# Minibinder changes at the interface with a DUF1638 protein

The target was the DUF1638 domain-containing protein from a Chloroflexota bacterium.

Target sequence: MTKTALISCGALGREVIAIKDKYEWDVEVLAVPVLLHNRPDRIPAAVQKRIREIREQYDRVIVVYGDCGTGGYLDQMLSDEGAERVAGPHCYEMYADGAFDQLMEEAHGTYFLTDYLTGSFNNLVIKGMGLDKFPELHDVFFKNYTRVVYLAQRDDQELLEQAQQAAKKLDLPLEVRRTGYDALENRLVTLMTDGPKNCV

Starting binder: QSKREQEMELFLKYAILLLRRLGLNPEYVEENPEEILTNEKLLIEIVEFLEEKVKKMDKYIDSNYNSFDDDFDFQ

All structures and changes in binding described here were predicted by computer, and none was measured experimentally.

## The binder's helices and loops

Design 1 made L22N+D58W, in helices 1 and 3. The starting binder, the first reference, could not be placed reliably on the target, so its contacts were unknown. The design ranked worse and also lacked a reliable placement, leaving no contacts to explain the result.

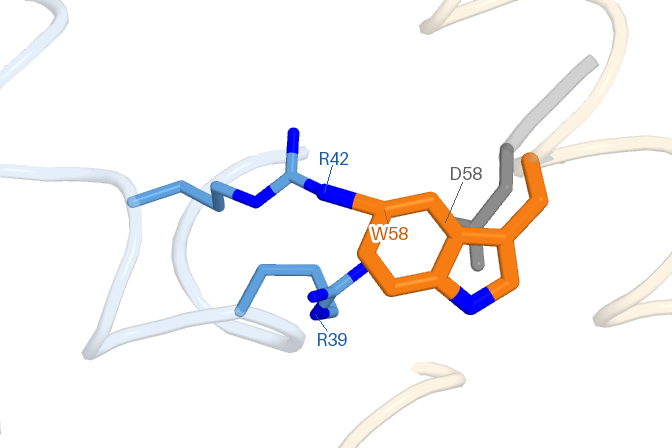
Binder D58W near target R39 and R42, with the old binder superposed on the new pose, the old side chain gray, the new one orange and target residues blue. Dashes in these pictures mark polar contacts in a single prediction; only those that persist from model to model count as bonds in the text.

Design 2 combined L24I, in the loop after helix 1, with the charge reversal E31R in helix 2. The pair was predicted to be harmless, and the binder's position remained uncertain.

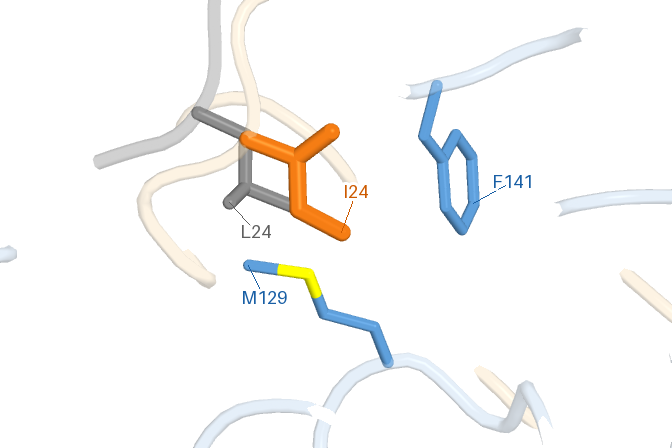
Binder L24I with target M129 and F141.

Design 3, L42H+F49E, replaced two hydrophobic residues of helix 3. It ranked worse, again without a defined interface. Polar side chains may have spoiled a surface needed for folding or docking.

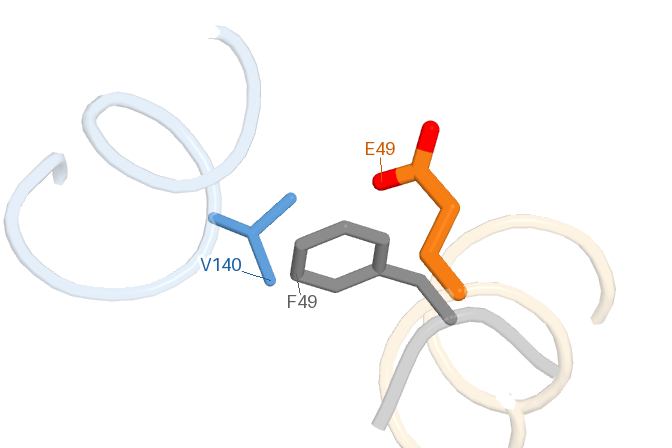
Binder F49E near target V140, with the old binder superposed on the new pose.

In design 4, F49L+Y65E kept position 49 hydrophobic and added an acid to the C-terminal tail. The ranking hardly moved. Docking stayed unresolved, although leucine appeared to be a tolerable substitute for F49.

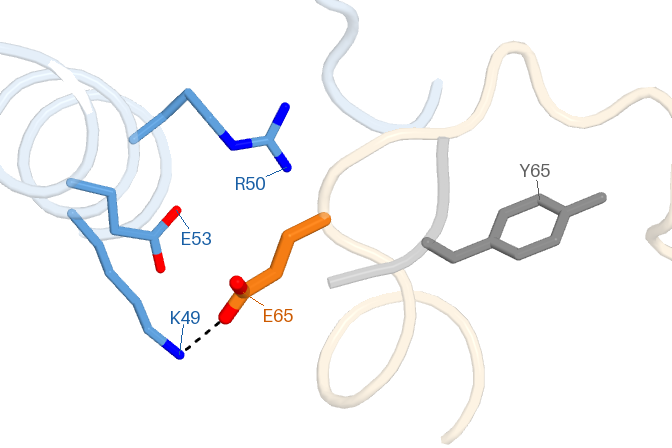
Binder Y65E with target K49, R50 and E53.

Design 5, F49E+F74N, removed aromatic rings from helix 3 and the tail. It was predicted to be harmful and gave no dependable contacts. Both designs containing F49E had lost ground, suggesting that charge was unwelcome there, but neither isolated it.

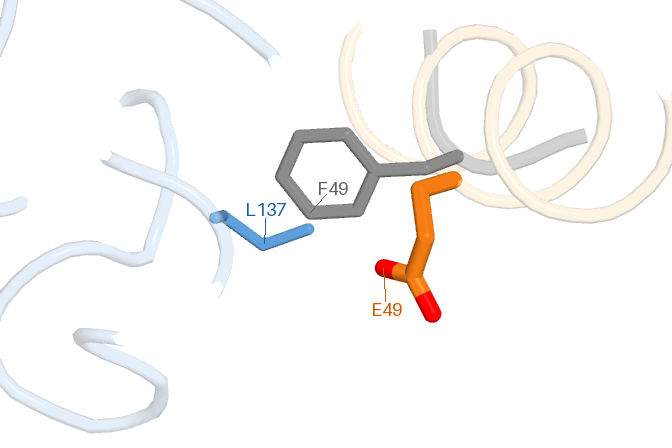
Binder F49E near target L137, with the old binder superposed on the new pose.

Design 6, R21L+L24I, removed a positive charge from helix 1 and repeated the loop change. It ranked better and became the reference. An interface was now discernible: binder L21 lay against target R39 and formed a backbone hydrogen bond with N38, while binder I24 rested on target M129 and F141. Removing arginine may have relieved repulsion from target R39. The neutral result of design 2 also pointed toward R21L, though that change was never tested alone.

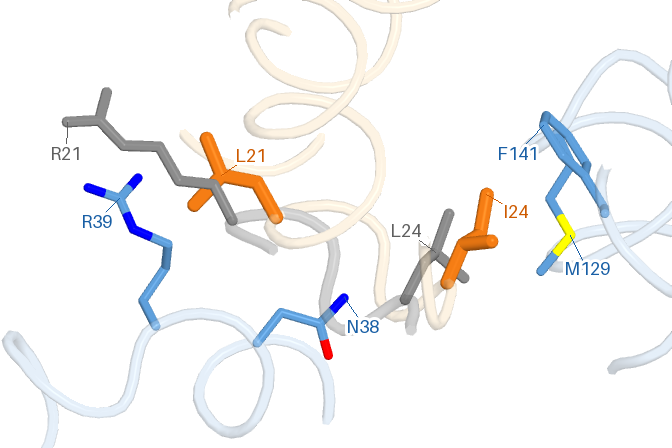
Binder R21L+L24I with target N38, R39, M129 and F141.

## The binder's C-terminal tail

Design 7 introduced N64Y+D70E. Binder N64 had grazed target P33, and binder D70 had formed a salt bridge with target R14. The design ranked far worse, and its placement became uncertain. Tyrosine may have been too bulky, or the longer acid poorly positioned for the salt bridge.

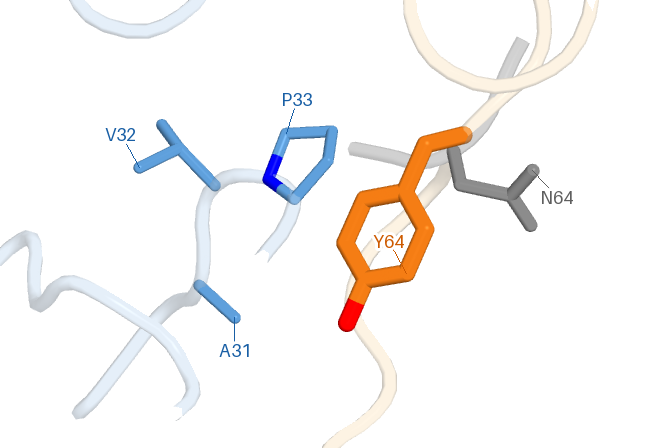
Binder N64Y with target A31, V32 and P33.

Design 8 made S67L+F74Q. Binder S67 had only brushed target A31, V32 and P33, whereas binder F74 had nestled against target N123, L124, K127 and G128, with a backbone hydrogen bond to N123. The changes were predicted to be harmful. No clear docking survived, plausibly because glutamine could not replace the ring's broad nonpolar surface.

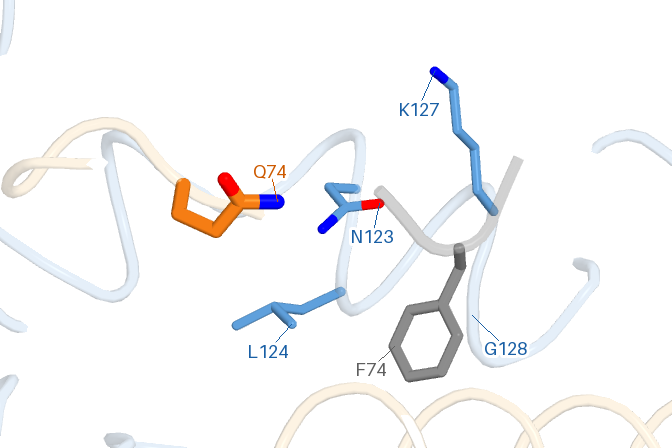
Binder F74Q, superposed on the earlier pose, with target N123, L124, K127 and G128.

Design 9, E27H+F74T, altered the same phenylalanine and a helix 2 residue in slight contact with target N144. It ranked far worse and could not be positioned reliably. Every replacement of F74 had accompanied a decline, suggesting a need for the ring, although each came with a second change.

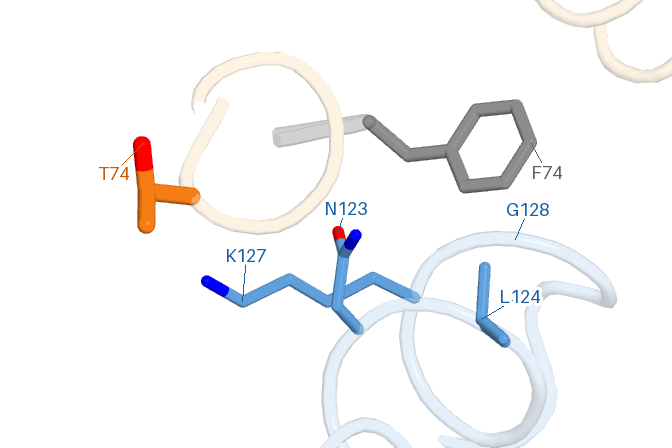
Binder F74T, superposed on the earlier pose, with target N123, L124, K127 and G128.

Design 10 carried L42Q+F72Y. Binder L42 had leaned on target F134 and E136, and binder F72 on target L35, with a backbone hydrogen bond to N123. The pair ranked worse, and the interface lost definition. Both changes added polarity at hydrophobic contacts, so either could have been responsible.

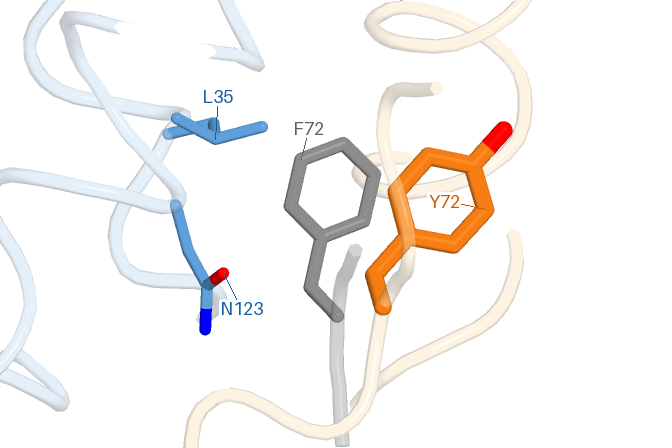
Binder F72Y with target L35 and N123.

## The helices facing target N38, M129 and F134

Design 11 made L17I+I46V. In helix 1, L17 had no consistent target partner, while I46 in helix 3 had contacted target F134 and L137. The design ranked far better and became the reference. V46 kept both partners, and binder I17 reached target N38 and R39. Binder L18 and L19 now met target M129, which binder I24 left, and binder L21 exchanged its interactions with target N38 and R39 for contact with L35. These conservative changes may therefore have acted by reseating helix 1.

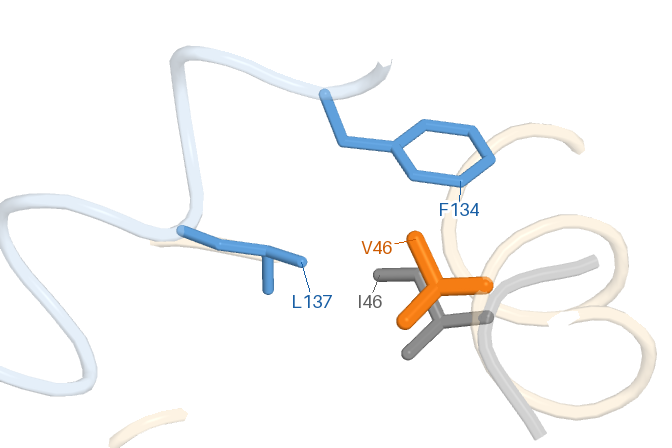
Binder I46V with target F134 and L137.

Design 12, P33G+V46I, replaced a helix 2 proline that lacked a stable target contact and restored isoleucine against target F134 and L137. It was predicted to be helpful and became the reference. Binder G33 lightly touched target V140, and I46 kept the valine's partners. Binder R20 now hydrogen-bonded to the backbone of target N38, and binder L21 regained its backbone bond to that residue. Binder I24 shifted from target Y145 to F141, while binder I17 lost target N38 and binder D69 lost a hydrogen bond to target L35. Removing proline may have let the helices settle differently. Valine at 46 was evidently not required to sustain the earlier gain.

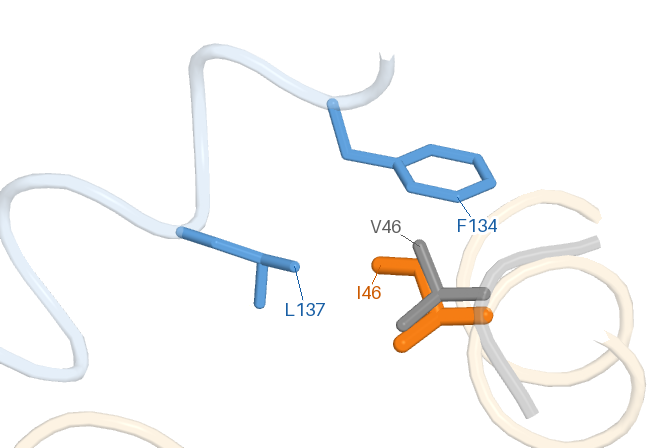
Binder V46I with target F134 and L137.

## The loops near target R50 and F141

Design 13 made E48D+N66G. E48, in helix 3, had no persistent target contact, and N66, in the tail, had skimmed target A31 and R50. The design ranked level with the reference and was not kept. D48 and G66 behaved like their predecessors, and binder Y65 closed onto target P33. Both changed side chains were probably peripheral.

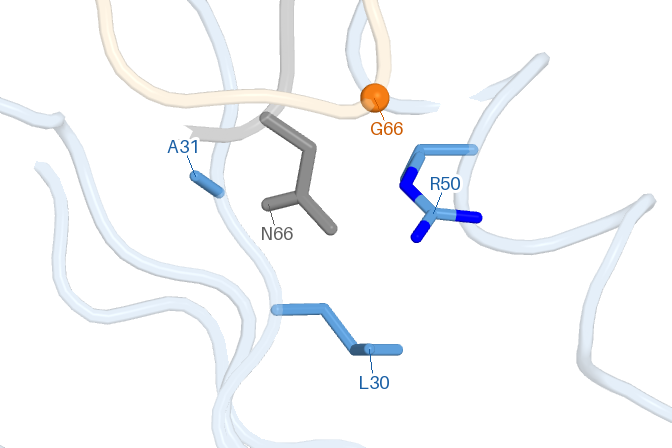
Binder N66G with target L30, A31 and R50.

Design 14, Y65F+N66E, changed the same asparagine and a tyrosine in marginal contact with target A31, V32 and P33. It ranked worse. Binder E66 formed a salt bridge with target R50, while F65 grazed only target A31. Binder L21, F49 and M57 gained contacts, but binder I17 lost target R39, R20 lost its bond to target N38, and I24 left target F141. The new salt bridge may have come at the cost of more useful interactions around helix 1.

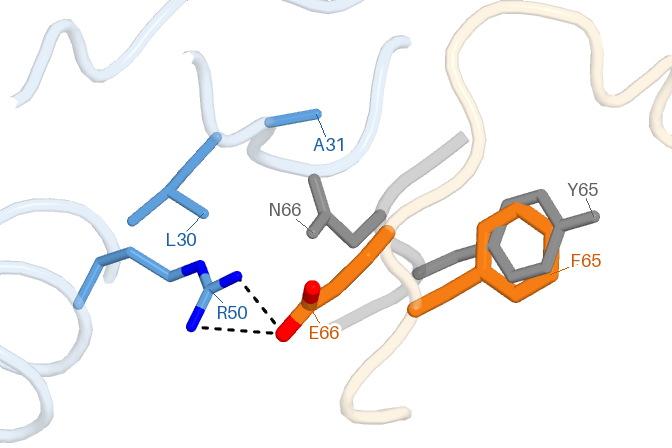
Binder Y65F+N66E with target L30, A31 and R50.

Design 15 introduced I24M+N64D. Binder I24 had sat among target Y111, F141 and F142, and N64 at the edge of target P33. The pair was predicted to be harmless, and the reference stood. M24 contacted target V125, F141 and F142. D64 formed salt bridges with target K49 and R50 but also approached E53, whose like charge may have cancelled the benefit. Added contacts from binder A15, M57 and F68 brought no net gain either.

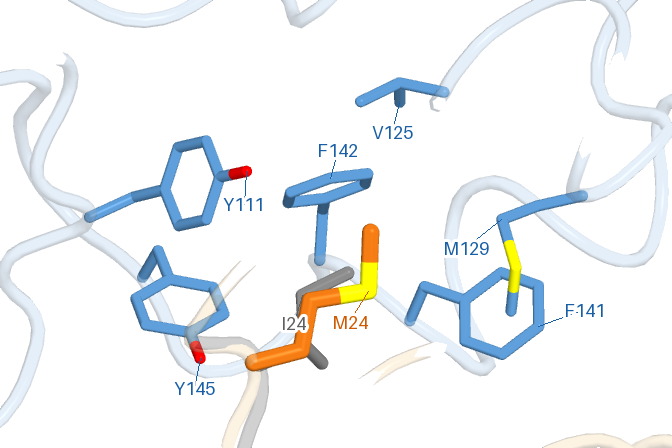
Binder I24M with target Y111, V125, M129, F141, F142 and Y145.

Design 16 made R20K+I24M, revisiting the same aromatic site. Binder R20 had lain along target N38 and P40, hydrogen-bonding to the N38 backbone. This combination was predicted to be very harmful. K20 held no lasting contact, and M24 met target M129 instead of the aromatic residues. Binder L18 lost target M129, and binder L21 lost target V34 and its bond to N38. Because design 15 had tolerated I24M, the likelier cause was lysine's inability to match the reach and hydrogen bonding of arginine, though N64D could have masked a cost of methionine.

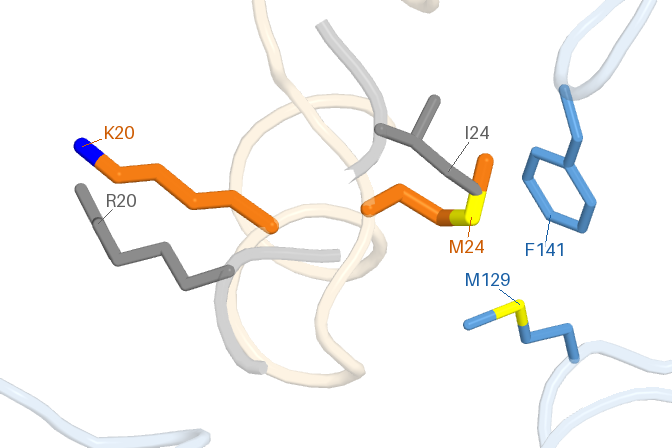
Binder R20K+I24M near target M129 and F141, with the old binder superposed on the new pose.

Design 17 carried Y28F+N64L. In helix 2, Y28 had rested against target N144 and Y145, while N64 had brushed target P33. The design ranked far worse, with no trustworthy placement. The tyrosine hydroxyl may have mattered. Alternatively, position 64 may have disfavored large hydrophobic residues, consistent with the results for tyrosine and aspartate.

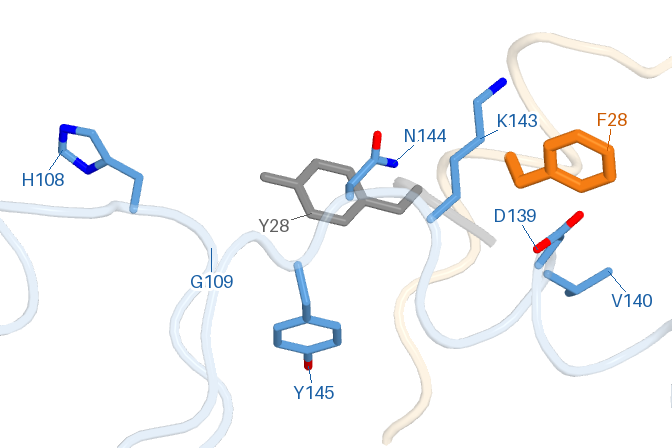
Binder Y28F with target H108, D139, V140, K143, N144 and Y145.

## The whole interface

Design 12 was the best overall. It carried L17I+R21L+L24I+P33G, ranked far better than the start and had a confidently predicted interface.

Final binder: QSKREQEMELFLKYAIILLRLLGINPEYVEENGEEILTNEKLLIEIVEFLEEKVKKMDKYIDSNYNSFDDDFDFQ

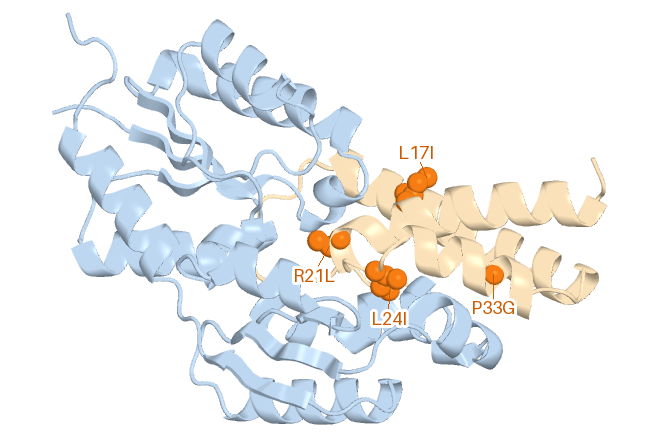
The final complex, with the target pale blue, the binder pale orange and side chains differing from the start as orange spheres.

The predictions favored hydrophobic coverage of target M129, F134, L137, V140 and F141, supplied by binder F11, L18, L19, L22 and I24, together with L42, I46, F49 and L50 on helix 3. Beside target N38 and R39, they favored binder isoleucine at 17, arginine at 20 and uncharged leucine at 21. Position 46 accepted isoleucine or valine, and the preferred helix 2 held tyrosine at 28 and glycine at 33.

In the tail, the predictions favored retaining F72 against target L35 and F74 against the target helix around L124. Binder acids complemented the target's basic residues: E35 paired with K143, D58 with R39 and R42, D62 with R42, and D73 with K127.

Although paired changes left individual effects uncertain, the predictions argued against polar replacements at binder positions 42, 49, 72 and 74, lysine at 20 and bulky hydrophobic residues at 64. They favored preserving the contacts around helix 1 over adding salt bridges near target R50.